Client: The target is a tautomerase cis-CaaD-like domain-containing protein from Atheliaceae, possibly a single domain of it: MPLHRLFVPPTLYSDQDRKDIAAAITGIYKGLFPSFYVVVLFIDVPVTHYFVSGQNNDKFLRIGVEHIAKHFPDEASGRVFMDRYEGVLAPWTKDRGIDWEVQITEDDRNLWNENGMSPPVPGTKDDELWQIQDKAVPYGSYKV

The starting binder is a nanobody, numbered sequentially along its chain: EVQLVESGGGLVQAGGSLRLSCVASGIMSENGFYAWYRQPPGNERDWVATIFGDFINYADSVKGRFTVSRDNAKNTLYLQMNSLEPEDTATYYCWDFKNEIWGQGTLVTVSS

Backbone model:
Amino acid sequence: MPLHRLFVPPTLYSDQDRKDIAAAITGIYKGLFPSFYVVVLFIDVPVTHYFVSGQNNDKFLRIGVEHIAKHFPDEASGRVFMDRYEGVLAPWTKDRGIDWEVQITEDDRNLWNENGMSPPVPGTKDDELWQIQDKAVPYGSYKV
Amino acid sequence: EVQLVESGGGLVQAGGSLRLSCVASGIMSENGFYAWYRQPPGNERDWVATIFGDFINYADSVKGRFTVSRDNAKNTLYLQMNSLEPEDTATYYCWDFKNEIWGQGTLVTVSS
């Protein structure tokens, strides 16, 4: 699943900024995954607990991204993804004159559940069901 | 289930042109994330180009000669190959990042 953890100084983004960022991130994956797979979390870190280069910083954004069961088959395709990611978020990063860091981790499909179920394999009928429903629903042996 | 089928390969003279198609059995979206790869005889699979929505990038060896396009109404990804060289001889594959599937490949042979 695309999980986006945004570690923010509390004053960096307004409530409206946060809503707009979450919508923009979710939009990157529209048509690729069910929207319910995309989780965006803002994690406020008090400036006195936020250190960059050993010093407090109130104008830095750290984004940790986890892609469960998604792997780039080569570096160049990963760079295309990163370029799109940066382009989509530019209004709240580059255009705000802050420093920021984005890092993606690729995670094992076999250690992942949605509503207690192992998600269906991409491209199967059950995967299509979850995309249409936009919800993790019982399928196969998970049905009563 | 979703499948990819490449077609349009064949024998072509150096300097010639060829258009490859990759037809998906599922729906291609505006955020479609696909790539073209090629495997020269006896060599590893090389990246050719990637399209992610409106973002496109090409390997240096094909820039200016190859063009990727997409027709979502036909669920088809295209690779237009111009000014072909013998070094472009390979089996060409498409890749679907959403479904994590390869096509079976289509052979392109460029004679000198």
């Amino acid at each position: 699943m695309p999980l986006h953890r945004l570690f923010v100084p509390p004053t960096l983004y307004s409530d409206q900024d946060r809503k707009d960022i979450a919508a923009a991130i979710t939009g990157i994956y529209k048509g690729l995954f069910p929207s319910f797979y995309v989780v965006v979390l803002f994690i406020d870190v008090p400036v006195t607990h936020y250190f960059v280069s050993g010093q407090n910083n109130d104008k830095f954004l750290r984004i940790g991204v986890e892609h469960i069961a998604k792997h780039f088959p080569d570096e160049a395709s990963g760079r295309v993804f990163m370029d799109r990611y940066e382009g989509v978020l530019a209004p709240w990063t580059k255009d705000r004159g802050i420093d920021w860091e984005v890092q993606i981790t690729e995670d094992d499909r076999n250690l992942w559940n949605e509503n207690g179920m192992s998600p269906p394999v991409p491209g199967t009928k059950d995967d299509e069901l979850w995309q249409i429903q936009d919800k993790a629903v019982p399928y196969g042996s998970y049905k009563v | 289930e979703v499948q990819l089928v490449e077609s349009g390969g064949g024998l072509v003279q150096a300097g010639g042109s060829l258009r490859l198609s990759c037809v998906a059995s599922g729906i291609m979206s505006e955020n479609g994330f696909y790539a073209w790869y090629r495997q020269p005889p006896g060599n590893e699979r090389d990246w050719v180009a990637t399209i992610f929505g409106d973002f496109i990038n090409y390997a240096d060896s094909v820039k200016g000669r190859f063009t990727v396009s997409r027709d979502n109404a036909k669920n088809t990804l295209y690779l237009q190959m111009n000014s072909l060289e013998p070094e472009d001889t390979a089996t060409y594959y498409c890749w679907d990042f959403k479904n994590e599937i390869w096509g079976q490949g289509t052979l392109v042979t460029v004679s000198s």

Where do they meet?

Consultant: The target offers the hydrophobic residues I28, L32, F72, V80 and F81, spread over helices and loops, with charged K30, K70, D74, D83, R84, D127 and E128 around them. The nanobody approaches with all three CDR loops and part of its framework. Every structure and binding change here comes from a computational prediction, not a measurement. Substitutions always refer to the binder, and each round is compared with the parent, the best design so far.

Client: In the first round, is F33Q/F52W/K98R/N99R a tighter or a looser binder than the starting design?

Consultant: Looser, by prediction. In CDR1, binder F33 rests against target F72 and F81, whereas glutamine hardly reaches the surface. W52 keeps the old contacts, R98 gains a salt bridge to target D127, and R99 loses a hydrogen bond to target G123. The missing aromatic ring is a plausible cause, though the substitutions are not separated.

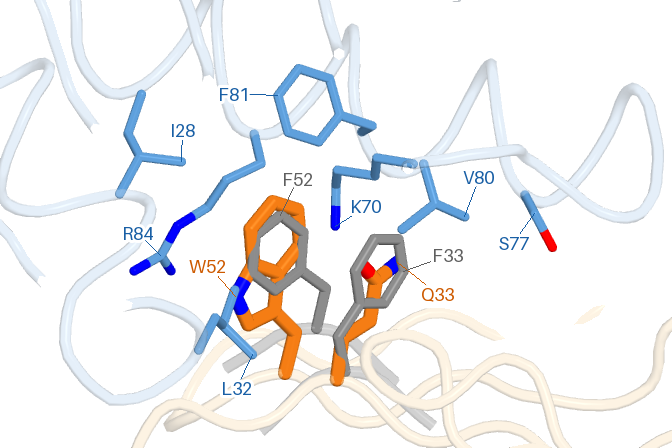
F52W and F33Q near target L32, F81 and R84, with old side chains gray, new ones orange and target residues blue. The close-ups each come from a single predicted structure, whose polar contacts are dashed; a bond that most other predictions lack is treated as absent in the text.

Client: Does F52L alone bind more tightly than the parent?

Consultant: No, predicted binding is weaker. In CDR2, binder F52 spans target I28, L32, F81 and R84. Leucine reaches only F81 and R84, which suggests that a smaller hydrophobic side chain leaves this patch underfilled.

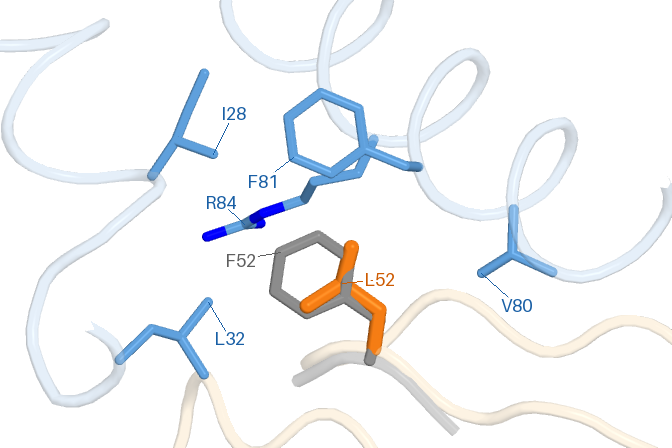
F52L beside target I28, L32, F81 and R84.

Client: Should S29D/N31H/F33W/K98R be considered a downgrade?

Consultant: No, it is a predicted upgrade and becomes the parent. Binder W33 keeps target F72 and F81 and extends to L32, S77 and V80. In CDR3, R98 trades a hydrogen bond to the target G31 backbone for a salt bridge with D127. D29 still lies against target G31, while H31 stays on K30 without asparagine's hydrogen bonds. The broader ring probably helps, but the gain belongs to the set.

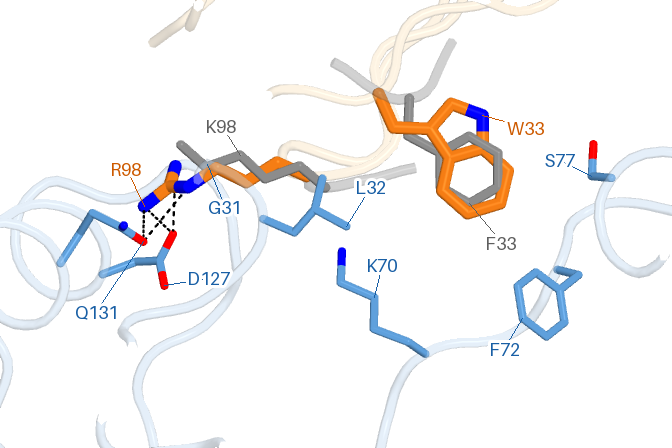
K98R and F33W with target L32, F72, S77 and D127.

Client: If we introduce R98E, should we expect improvement?

Consultant: No, expect a decline. Glutamate keeps the contact with target L32 and the hydrogen bonds to K70 and Q131, but it puts a negative charge beside target D127. Replacing a salt bridge with repulsion is the likely cost.

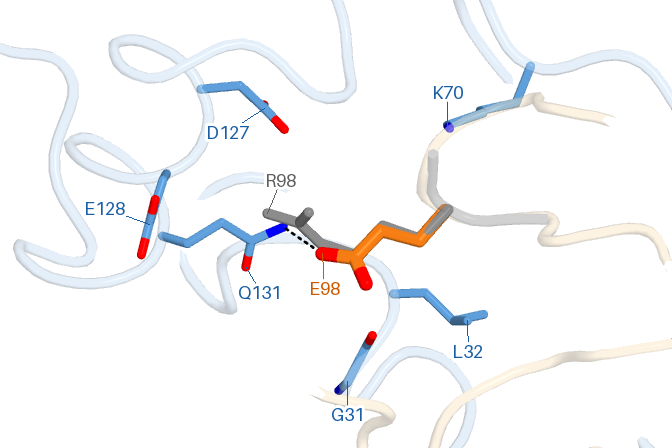
R98E near target L32, K70, D127 and Q131.

Client: Is D29S/G32S/W33T/F52L tighter or looser than the parent?

Consultant: Far looser in the prediction, which cannot place the binder reliably, so there are no new contacts to read. Shrinking both binder W33 and F52 presumably strips much of the cover from target L32 and F81, though the other substitutions may contribute.

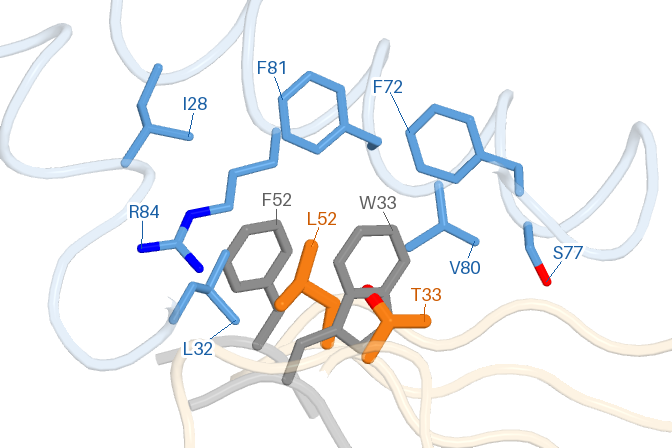
F52L and W33T with target L32, F72, F81 and R84.

Client: Does D29S/H31D/W33E/F52W bind more tightly?

Consultant: No, modelled binding is weaker. Binder D31 pairs with target K30, W52 adds contact with I28, and S29 only brushes G31. E33 forms a salt bridge with target K70 but abandons all of tryptophan's packing. The new charge pairs apparently cannot make up for that hydrophobic loss.

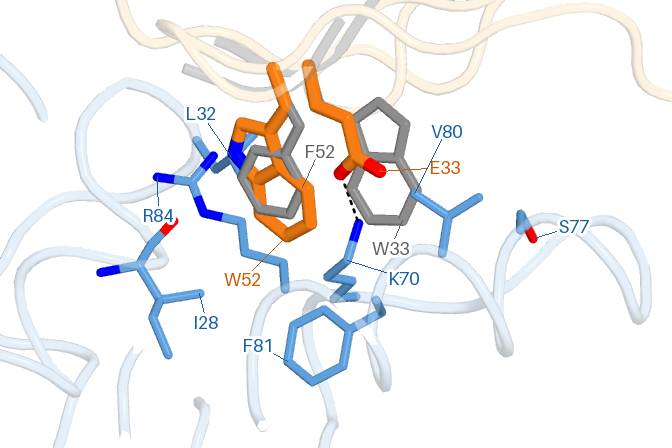
F52W and W33E near target I28, L32, K70 and F81.

Client: Would E100Y count as a downgrade?

Consultant: Yes, a predicted downgrade. Binder E100 in CDR3 forms a salt bridge with target K70. Tyrosine instead hydrogen-bonds to target H71 and lies against it and P122, while binder W33 and F97 lose contact with target S77 and L32, respectively. Either the lost charge pair or the shifted packing could be responsible.

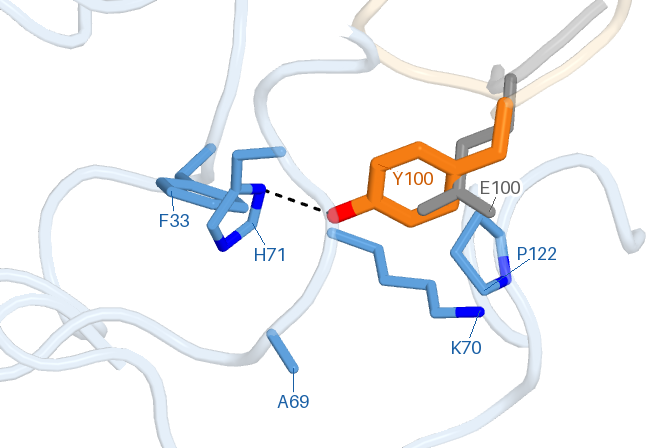
E100Y beside target K70, H71 and P122.

Client: With G32H/F52L/F55L/W95Y, should we expect the binder to improve?

Consultant: No, expect a steep decline. Binder L52 loses target L32 and F81, and L55 loses V80 and D83, leaving both CDR2 leucines on R84 alone. Y95 keeps tryptophan's contact with target P73, and H32 only grazes G31. Thinner CDR2 packing is the likeliest explanation.

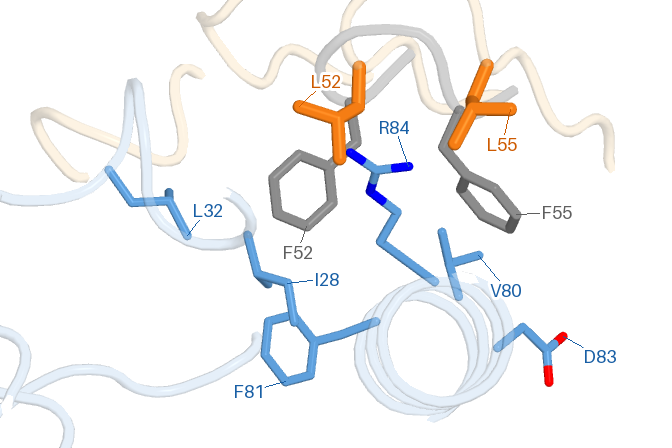
F52L and F55L near target L32, V80, F81, D83 and R84.

Client: Is D29Y/F52Y/D54R/E100Y a tighter or a looser binder?

Consultant: Much looser by prediction, with no dependable binding geometry. E100Y is already unfavorable alone, and D54R may bring a positive charge near target R84. Without contacts to inspect, neither these nor the tyrosines at 29 and 52 can be singled out.

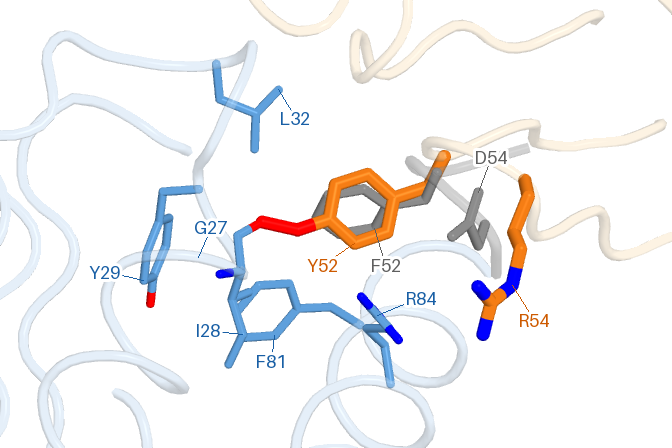
F52Y and D54R with target I28, L32, F81 and R84.

Client: Does H31D by itself bind more tightly than the parent?

Consultant: No, predicted binding is essentially unchanged, and the parent stays. Aspartate keeps histidine's contact with target K30 and adds a salt bridge, while binder D29 slips off target G31. Charge pairs at an interface's edge often gain little, because water already stabilizes both partners, and that may apply here.

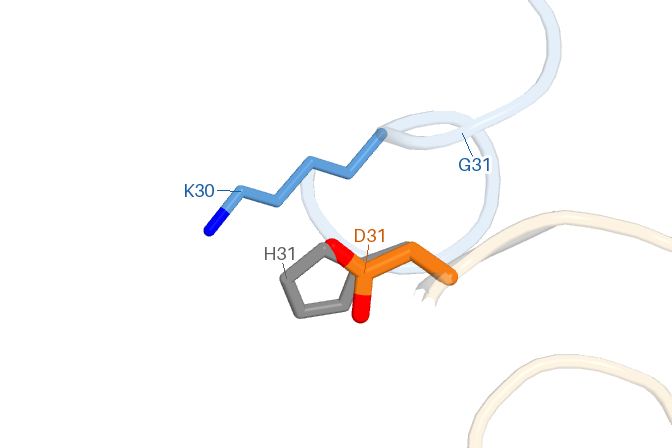
H31D beside target K30 and G31.

Client: Should F52W alone be considered a downgrade?

Consultant: No, the model rates it an upgrade, and it becomes the parent. Binder F52 touches target L32, F81 and R84. Tryptophan keeps those, reaches I28 and adds a hydrogen bond from its backbone to R84. The larger ring seems to fill the patch better, a benefit presumably masked earlier by the accompanying substitutions.

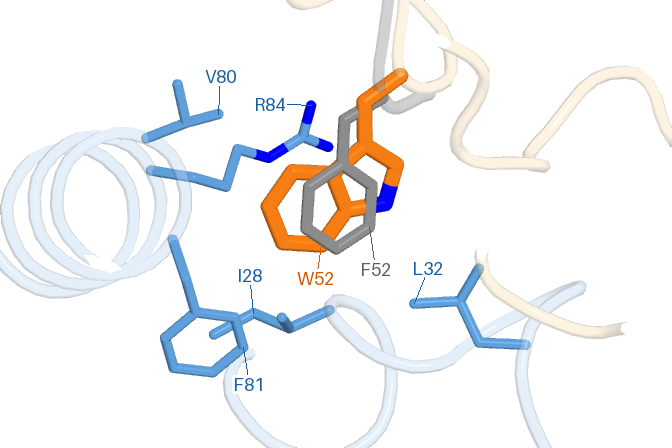
F52W against target I28, L32, F81 and R84.

Client: If we introduce D54V/F97L/R98G/N99S, should we expect improvement?

Consultant: No, expect a decline. Binder L97 keeps target L32 and F72 but no longer packs against the target's F33 and K70. G98 gives up the D127 salt bridge and contact with L32 and Q131. Positions 54 and 99 contribute little contact before or after, so the losses at 97 and 98 are the likelier cause.

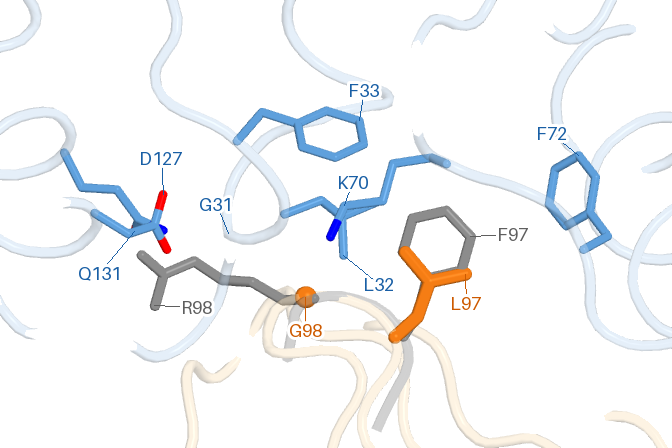
F97L and R98G near target L32, F33, K70 and D127.

Client: Is D54G/F55Y/F97S/E100D tighter or looser?

Consultant: Looser, as modelled. Binder S97 hydrogen-bonds to target K70 but loses all the phenyl ring's packing. The shorter D100 loses the K70 salt bridge, and Y55 holds only target R84, letting go of V80 and D83. Position 54 stays out of contact. Several losses coincide, so the blame cannot be divided.

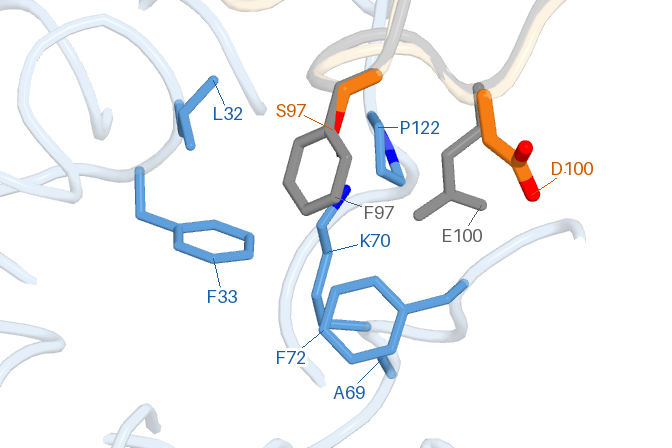
F97S and E100D with target L32, F33, K70 and F72.

Client: Does W52Y/I56L/N99R/E100D bind more tightly than the parent?

Consultant: Yes, it is predicted to bind more tightly and is carried forward. Binder Y52 keeps target L32, F81 and R84, and swaps packing on I28 for a hydrogen bond to its backbone. R99 forms a salt bridge with target E128, where asparagine barely met the surface. L56 makes no lasting contact, but neighboring N57 now meets target V80 and hydrogen-bonds to D83. Together these gains seem to outweigh D100 losing the K70 salt bridge.

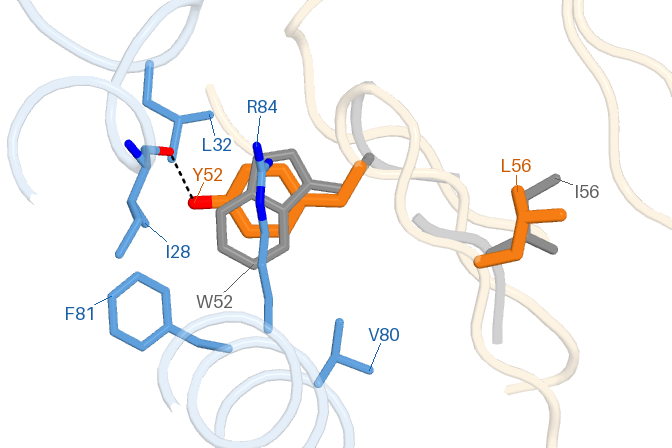
W52Y and I56L near target I28, L32, F81 and R84.

Client: Would W33A be a downgrade from this parent?

Consultant: Yes, a large predicted downgrade. Binder W33 covers target L32, F72, S77, V80 and F81, while alanine scarcely touches L32. As a lone substitution, this is the clearest evidence that the side chain at 33 anchors the modelled interface.

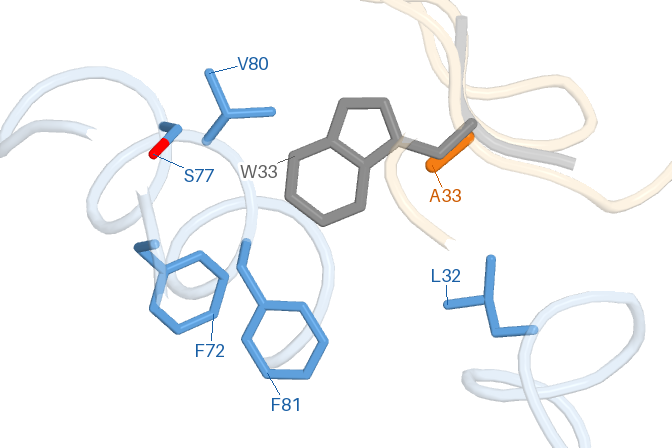
W33A facing target L32, F72, S77, V80 and F81.

Client: With D29S/H31V/W33F/Y52W, should we expect the binder to improve?

Consultant: No, expect a marked decline. Binder F33 only skims the residues that tryptophan packs against. W52 trades the hydrogen bond to target I28 for packing, and binder N57 loses its bond to D83. S29 and V31 change little in their contacts. Even another aromatic may be too small at 33, though that substitution is not isolated.

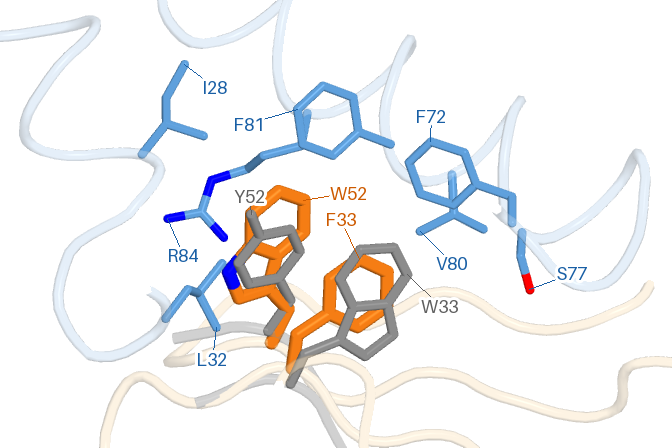
Y52W and W33F near target I28, L32, F72, V80 and F81.

Client: Is H31Q/W33G/R98Q/D100T tighter or looser than the parent?

Consultant: Far looser in the model, which finds no trustworthy arrangement for the pair. Glycine removes the side chain at 33 altogether, which could be enough given the alanine result. The effects of the other substitutions cannot be read.

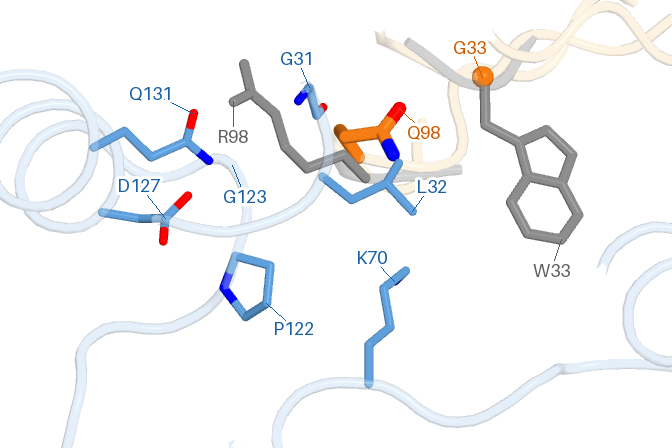
R98Q and W33G, overlaid on the parent's pose, near target L32, K70 and D127.

Client: Which design comes out best overall?

Consultant: The one carrying S29D/N31H/F33W/F52Y/I56L/K98R/N99R/E100D relative to the start. It is predicted to bind far better than the starting nanobody, with a confidently modelled interface.

Its sequence is: EVQLVESGGGLVQAGGSLRLSCVASGIMDEHGWYAWYRQPPGNERDWVATIYGDFLNYADSVKGRFTVSRDNAKNTLYLQMNSLEPEDTATYYCWDFRRDIWGQGTLVTVSS

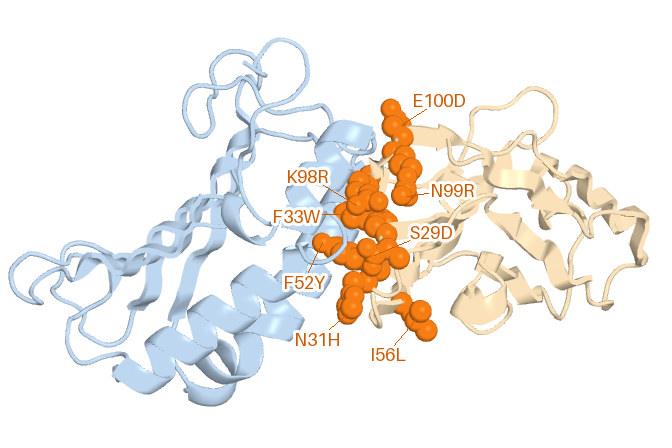
The final complex, target pale blue and binder pale orange, with side chains that differ from the start as orange spheres.

Client: So what does this target want from a binder?

Consultant: The predictions favor broad aromatic cover of its hydrophobic patch. Binder position 33 does best with tryptophan, spanning target L32, F72, S77, V80 and F81. Position 52 wants a large ring against target L32, F81 and R84: tryptophan improves on phenylalanine, and the best design uses tyrosine to hydrogen-bond to the I28 backbone. Binder F55, on target V80, D83 and R84, and F97, on L32, K70 and F72, look worth keeping, although they are only replaced alongside other residues.

Around that core, the predictions favor arginine at binder position 98 over glutamate, though it retains only its packing on target L32 in the final model. Binder R99 pairs with target E128, while Y37 and N57 hydrogen-bond to D74 and D83, but none is assessed alone.

The things to avoid are small or polar residues at 33, leucine at 52, a negative charge at 98 and tyrosine at 100. Extra salt bridges to target K30 or K70 do not appear to replace aromatic packing.